The target, a surface-adhesin protein E-like domain-containing protein from Flavobacteriaceae: MKYLIILFFAFYLNANSQTSDWKLLNENEEYKLFTRDHSDKAAWYKIEYKKIKVNETIFGNKQKIKKILILHKFDCENKMIGTLAEISYDENGDTIDSNDYGKYADLENVIPDSLGEMILFKFCN

The starting design, an 89-residue minibinder: ERIEVRLRFRKLTVRIKARDGRFFLYFTLDDDRLVLMVEITPDDLRSPESIQRLADRIYDQYPPFFSPSHMRLLLRILNELRREVRRRQ

Folding the sequences together gives this model.
């Protein structure tokens, strides 16, 4: 009995933390964009498409993308952004593609009037 | 089984070719100069971690030909190759 109580409490805490961490940043006719904290210089971003986005692989296979998670890192002083990881999902929640860029997540200048510029501005301010 | 893919980025062209059950990466500069050929072994494609180790080996042993942006493209190509190979099995 005591071990069941401990397991239930741990599950309850994890579920609440995970649910409350995503924050809506922006929404347009194509998608909703959410963010979630990661570290003082990096954050998660979630793009949820309102309609399935079709992409084609380098081998010519069609991919039906519903959601993308992106881990970005930032240099607020120099206005630079980098991509640490990118994961895409279909409408069933199955992973389509997953890339961990590791040490190759080089910082680059944000492009004016881009999604990256808006994300950088909101993260740094 | 034959897999031939060609991608270009910043004057570097990457080709994946399969020959006699073996996979090869060909890197050419300015569309005609072969600067590197690397065999991709079955062990290299076993997991995302093994793909990362292959990419790191290429990056560390062959400067100055590769930038981080080249390596991000290479990682995407290698992960797509792994998934395609598994899909065809």
């Amino acid at each position: 009995m005591k071990y069941l109580i401990i397991l239930f409490f741990a599950f309850y805490l994890n579920a609440n933390s995970q649910t409350s961490d995503w924050k809506l940043l922006n929404e347009n006719e194509e998608y909703k964009l959410f963010t979630r904290d990661h570290s003082d210089k990096a954050a998660w971003y979630k793009i949820e498409y309102k309609k399935i986005k079709v992409n084609e692989t380098i081998f010519g296979n069609k991919q039906k993308i519903k959601k993308i998670l992106i881990l970005h890192k930032f240099d607020c002083e120099n206005k630079m952004i980098g991509t640490l990881a990118e994961i895409s999902y279909d409408e069933n929640g199955d992973t389509i593609d997953s890339n961990d860029y590791g040490k190759y997540a080089d910082l680059e200048n944000v492009i004016p009037d881009s999604l990256g510029e808006m994300i950088l501005f909101k993260f740094c301010n | 089984e034959r897999i031939e893919v060609r991608l270009r980025f910043r004057k570097l062209t990457v080709r994946i070719k399969a020959r006699d059950g073996r996979f090869f990466l060909y890197f050419t500069l300015d569309d005609d100069r072969l600067v590197l050929m690397v065999e991709i072994t079955p062990d290299d494609l076993r997991s995302p971690e093994s793909i990362q180790r292959l990419a790191d080996r290429i990056y560390d042993q062959y400067p100055p030909f590769f930038s981080p942006s080249h390596m991000r493209l290479l990682l995407r190509i290698l992960n797509e190759l792994r998934r395609e190979v598994r899909r065809r099995q």

The site on the target included a loop bearing the hydrophobic Ile58 and Phe59, a strand running from Ile96 to Asp100, and a loop holding Tyr101, Lys103, Tyr104, Asp106 and Glu108. The binder laid its third helix across these, flanked by its second helix and first strand. All structures and binding effects here were computed from modelled interfaces, and none was measured. Each variant was made from the best design so far, called the template, and compared with it. Swaps always name binder residues.

The first variant combined p.Ile3Tyr and p.Gln52Lys. Ile3, on the first strand, had rested against the target's Phe59, while Gln52, on the second helix, had only grazed the target's Asp100 and Tyr104. Predicted affinity hardly moved, and the template stood. Tyr3 still met Phe59, and Lys52 formed a salt bridge with Asp100, which evidently brought no net gain in this pairing.

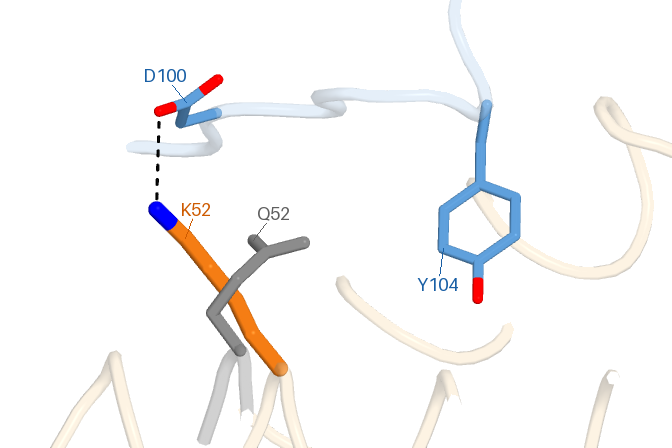
The p.Gln52Lys swap near Asp100 and Tyr104, with the old side chain gray, the new one orange and target residues blue. Each close-up shows one of several predicted models, with close polar atoms joined by dashes; a bond that most other predictions lack is treated as absent in the text.

With p.Pro68Asn, the change fell early in the third helix, where the proline had leaned on the target's Tyr104 and Asp106. It was predicted to improve binding and became the template. Asn68 kept both contacts and hydrogen-bonded to Asp106, which also gained a salt bridge from the binder's Arg72, although the binder's Glu80 slipped off the target's Phe59. The amide may have suited its acidic neighbour, or removing proline may have let the helix settle differently.

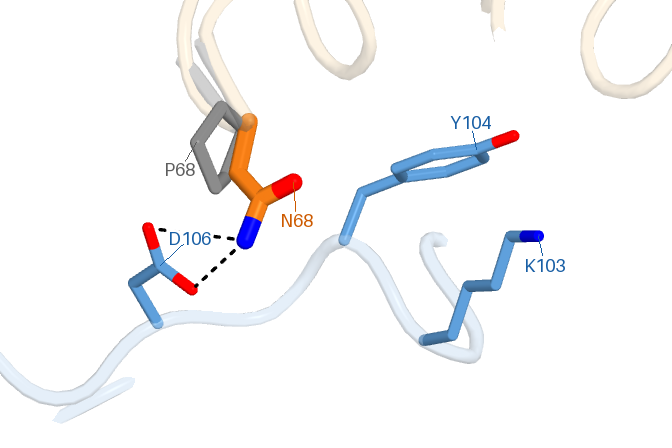
The p.Pro68Asn swap beside the target's Lys103, Tyr104 and Asp106.

Next came p.Pro48Val with p.Glu80Asp. Pro48, on the second helix, had no lasting target contact. Glu80, on the third, had lain against the target's Thr57 and Ile58 and hydrogen-bonded to the Ile58 backbone. The pair was predicted to weaken binding and was dropped. Val48 stayed clear of the target. Asp80 touched Ile58 and Phe59 but lost Thr57 and the hydrogen bond, and the binder's Arg83 lost its bond to the target's Ile96 backbone. Shorter reach might have contributed, but so might a helix disturbed by the valine.

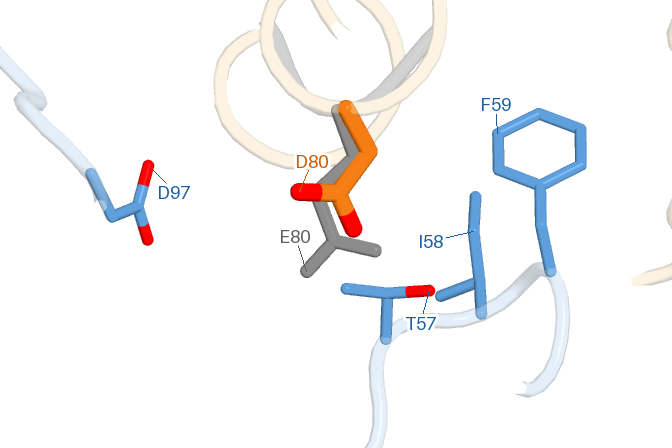
The p.Glu80Asp swap among the target's Thr57, Ile58, Phe59 and Asp97.

Another variant changed the third helix with p.Leu75Trp and p.Glu84Val. Leu75 had nestled against the target's Tyr101 and Tyr104, and Glu84 had touched its Phe59 and hydrogen-bonded to its Asn61. By the model, this design was far less likely to bind, and it was discarded. No reliable bound arrangement emerged. Tryptophan may have crowded the tyrosines, and valine cannot make a side-chain hydrogen bond, but the two effects could not be separated.

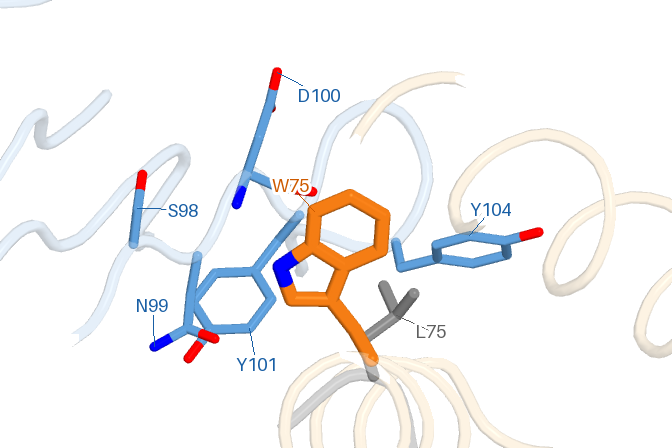
The p.Leu75Trp swap with the target's Ser98, Asn99, Asp100, Tyr101 and Tyr104.

On the first strand, p.Leu7Lys replaced a leucine that had sat against the target's Ile58. Predicted binding was essentially unchanged, so the template remained. Lys7 only brushed Ile58, suggesting that this particular hydrophobic contact had contributed little.

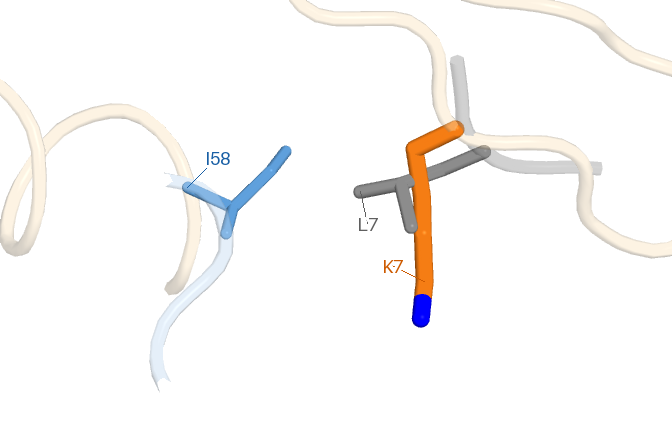
The p.Leu7Lys swap next to the target's Ile58.

Two aromatics arrived together in p.Asp56Trp and p.Ile77Tyr. Asp56, on the second helix, had hydrogen-bonded to the target's Tyr104, and Ile77, on the third, had touched its Ile58. Predicted affinity fell sharply, and neither swap was kept. The model could not place this binder with confidence. Either large ring might have lacked room, and tryptophan also removed the carboxylate that had partnered Tyr104.

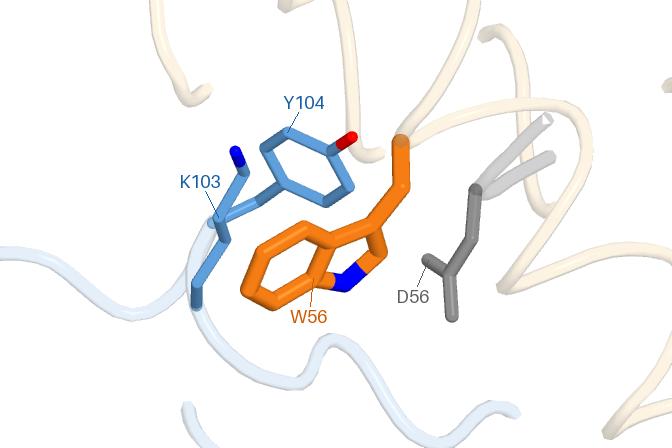
The p.Asp56Trp swap by the target's Lys103 and Tyr104.

A single swap, p.Asp56Tyr, then replaced that same hydrogen-bonding aspartate. It was predicted to impair binding severely and was rejected. Tyr56 lay against the target's Lys103 and Tyr104 without the hydrogen bond, while the binder's Glu80 regained the target's Phe59. Extra surface contact apparently could not substitute for a small, acidic partner to Tyr104, a reading that also fitted the tryptophan variant.

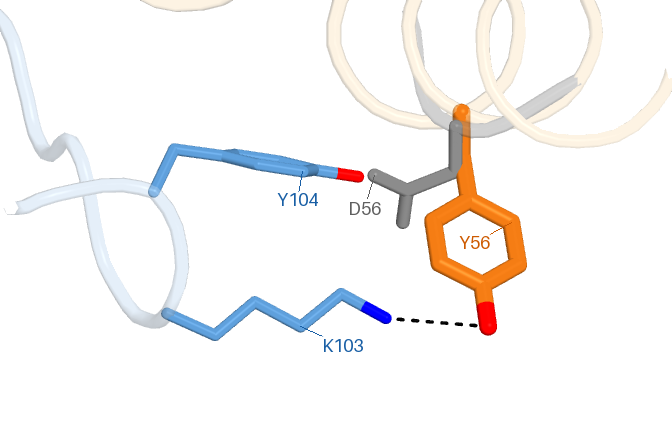
The p.Asp56Tyr swap by the target's Lys103 and Tyr104.

The following variant paired p.Val35Glu, at a loop position with no stable target contact, with p.Leu81Ile, where the third helix had pressed on the target's Phe59. Predicted affinity increased, and both swaps entered the template. Glu35 stayed off the interface and Ile81 kept Phe59, which now met the binder's Phe23 instead of its Ile3. The binder's Glu80 also no longer sat close to the like-charged target Asp97. Repacking around the phenyl ring was a plausible cause, though an indirect effect of Glu35 remained possible.

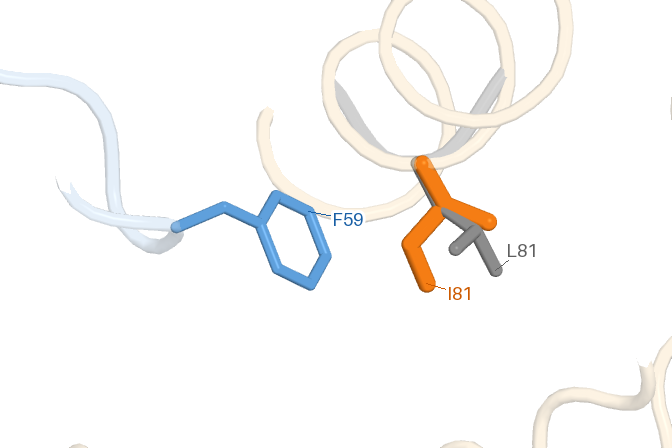
The p.Leu81Ile swap at the target's Phe59.

Then p.Val5Ile was tried with p.Arg83Gln. Val5, on the first strand, had touched the target's Ile58. Arg83, on the third helix, had formed a salt bridge with the target's Asp97 and hydrogen-bonded to its Ile96 backbone. Together they were predicted to strengthen binding, and both were carried forward. The larger Ile5 reached Ile58 and Phe59, and Gln83 hydrogen-bonded to the target's Gln63 and Asp97. The binder's Arg76 gained a salt bridge with the target's Glu86, though Glu80 was again near Asp97. Fuller hydrophobic contact, the new polar bonds, or both could have outweighed the arginine's loss.

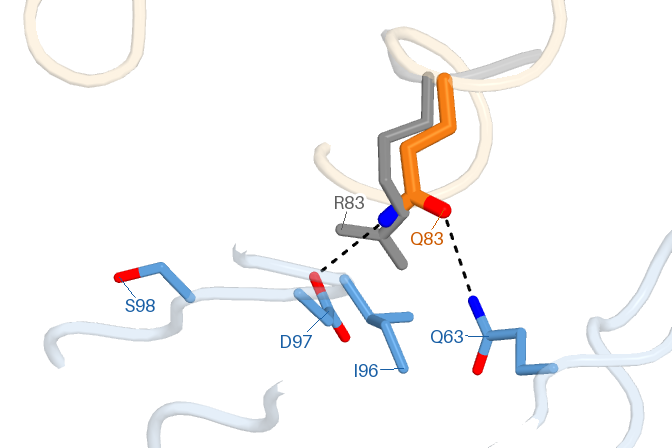
The p.Arg83Gln swap with the target's Gln63, Ile96, Asp97 and Ser98.

In p.Ala55Ser with p.Asn68Asp, the second-helix alanine had scarcely reached the target's Tyr104, whereas Asn68 had touched Tyr104 and hydrogen-bonded to the target's Asp106. This combination was expected to hurt binding and was set aside. Ser55 remained marginal. Asp68 bonded to the Asp106 backbone but brought negative charge close to that residue's own. Repulsion was the likeliest explanation, despite a new salt bridge between the binder's Asp56 and the target's Lys103, although the serine could not be excluded.

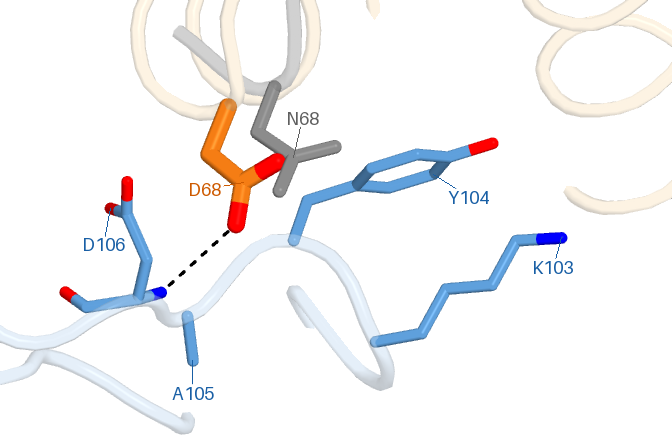
The p.Asn68Asp swap beside the target's Lys103, Tyr104, Ala105 and Asp106.

A conservative pair followed, p.Arg46Lys and p.Gln52Asn. Arg46, on the first helix, had made no regular contact, and Gln52 had skimmed the target's Asp100 and Tyr104. The model found binding about as likely as before, and the template was retained. Lys46 stayed away from the target, while Asn52 hydrogen-bonded to the Asp100 backbone. A bond at this edge may have done little more than replace one to water.

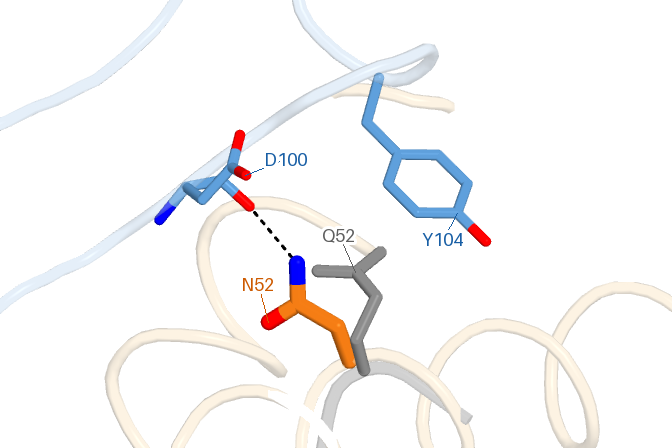
The p.Gln52Asn swap near the target's Asp100 and Tyr104.

Position 68 changed again when p.Arg10Gln accompanied p.Asn68Tyr. Arg10, in a loop, had made glancing contact with the target's Glu108, and Asn68 had its contacts with the target's Tyr104 and Asp106. Predicted affinity held level, and neither swap was adopted. Gln10 made no lasting contact. Tyr68 lay against both of the asparagine's neighbours but lacked the hydrogen bond. That bond therefore seemed replaceable, perhaps by the ring's broader surface, and the earlier gain here may have owed something to losing proline.

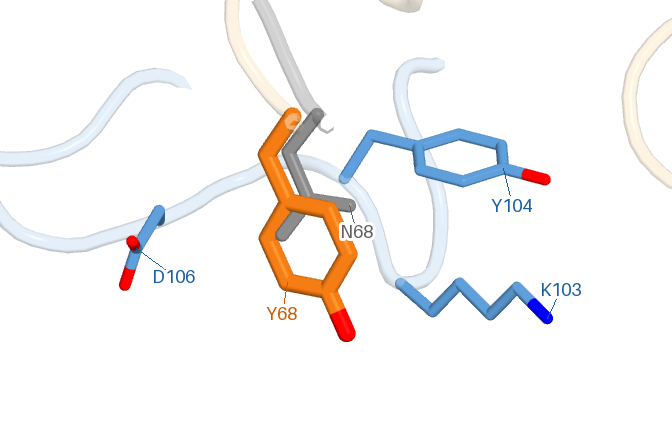
The p.Asn68Tyr swap beside the target's Lys103, Tyr104 and Asp106.

Along the third helix, p.Leu75Ile was combined with p.Glu80Asp. Leu75 had contacted the target's Tyr101 and Tyr104, and Glu80 its Thr57 and Ile58, including the backbone bond. These swaps were expected neither to help nor to hurt, leaving the template in place. Ile75 kept both tyrosines and added the target's Asn99. This time Asp80 retained Thr57 and the Ile58 bond while also touching Phe59. Aspartate could evidently reach in this setting, so length alone did not explain the earlier predicted decrease.

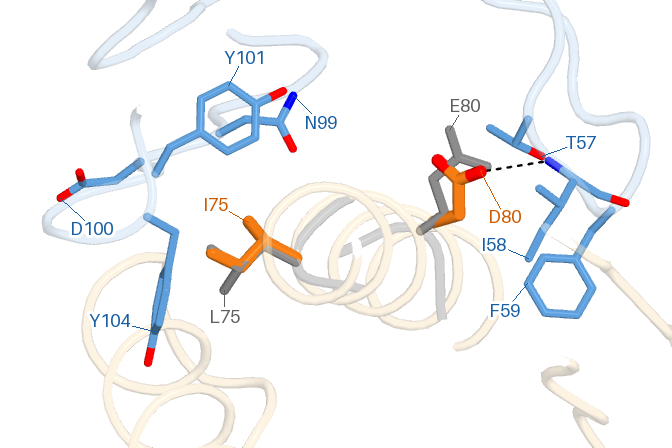
The p.Glu80Asp and p.Leu75Ile swaps with the target's Thr57, Ile58, Phe59, Asn99, Asp100, Tyr101 and Tyr104.

The swap p.Gln52Asn returned alongside p.Arg72Lys. Gln52 had lightly touched the target's Asp100 and Tyr104. Arg72, on the third helix, had lain against the target's Tyr101 and Tyr104, bonded to the Tyr104 backbone, and formed salt bridges with its Asp106 and Glu108. No appreciable change in binding was predicted, and the template stayed. Asn52 again bonded to the Asp100 backbone. Lys72 kept the tyrosines and Glu108 but lost the other links, suggesting that a long, positive side chain was sufficient.

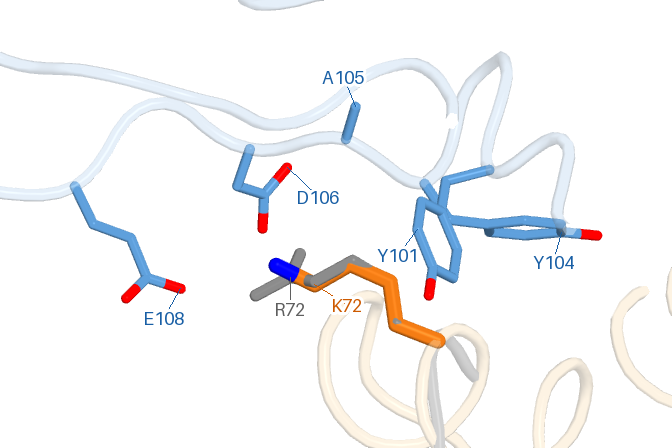
The p.Arg72Lys swap among the target's Tyr101, Tyr104, Ala105, Asp106 and Glu108.

With p.Ile81His, an imidazole replaced the isoleucine resting on the target's Phe59. Predicted affinity dropped steeply, and the swap was abandoned. His81 still touched Phe59, as did the binder's Glu80, but the binder's Phe23 lost it. The binder's Gln83 also exchanged its bond to the target's Gln63 for one to the Ile96 backbone. A polar ring probably disrupted a hydrophobic cluster that had accommodated both leucine and isoleucine.

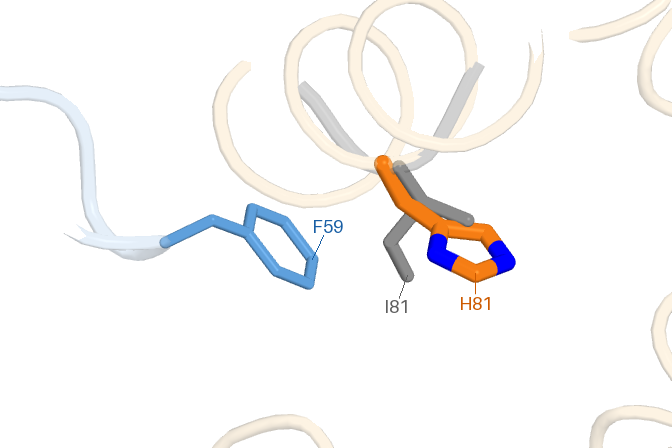
The p.Ile81His swap at the target's Phe59.

Midway along the third helix, p.Asn79Ser shortened a residue that had hydrogen-bonded to the target's Asn99 and Ser98 backbone. The effect on predicted binding was negligible, so Asn79 stayed. Ser79 bonded to the target's Asp97 instead, and this polar strand seemed to offer interchangeable partners.

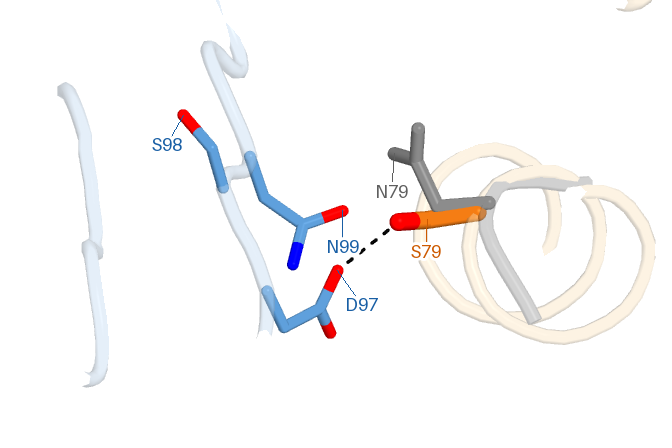
The p.Asn79Ser swap with the target's Asp97, Ser98 and Asn99.

The swap p.Ser67Thr altered a loop residue with no persistent target contact. It left predicted affinity about where it was and was not retained. Thr67 also stayed off the target, so its added methyl group presumably had little to influence.

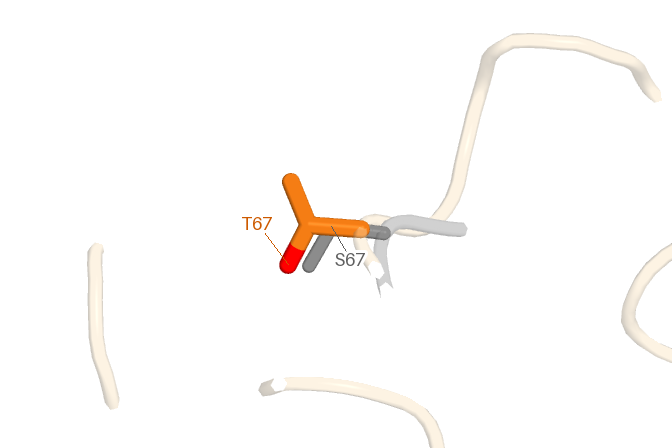
The p.Ser67Thr swap, with no target residue close enough to be drawn.

The best design carried p.Val5Ile, p.Val35Glu, p.Pro68Asn, p.Leu81Ile and p.Arg83Gln. It was predicted to bind far more strongly than the starting design, with a confidently modelled interface.

Its sequence was: ERIEIRLRFRKLTVRIKARDGRFFLYFTLDDDRLELMVEITPDDLRSPESIQRLADRIYDQYPPFFSNSHMRLLLRILNEIRQEVRRRQ

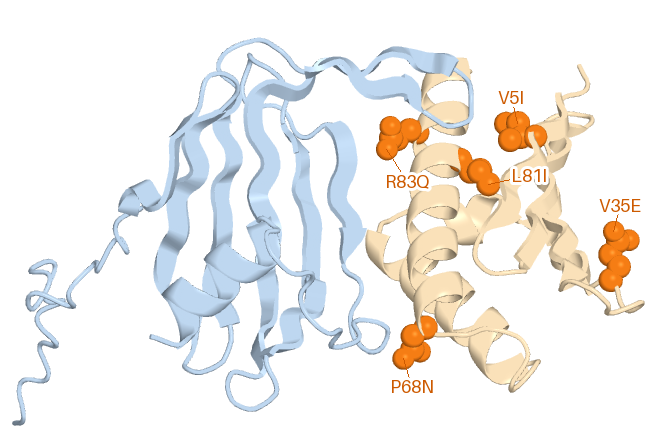
The whole final complex, with the target pale blue, the binder pale orange and side chains that differ from the start as orange spheres.

Overall, the predictions favored a binder that held both target loops. Around the target's Ile58 and Phe59, they favored hydrophobic side chains, with binder Ile5 and Ile81 supported by Phe23. Around the target's Tyr101 and Tyr104, they favored aspartate at binder position 56, leucine or isoleucine at 75, and arginine or lysine at 72 to meet Glu108. Position 68, facing the target's Asp106, suited neutral asparagine or tyrosine. Polar binder residues completed the interface: Arg76 to Glu86, Asn79 or Ser79 to the Asp97–Asn99 stretch, an acid at 80 to the Ile58 backbone, Gln83 to Gln63 and Asp97, and Glu84 to Asn61.

The clearest things to avoid, by the model, were an aromatic at binder position 56 and histidine at 81. Negative charge at 68 was also suspect, as were Trp75 with Val84 and Val48 with Asp80, though these were seen only in paired swaps. New polar contacts from position 52 earned no predicted gain.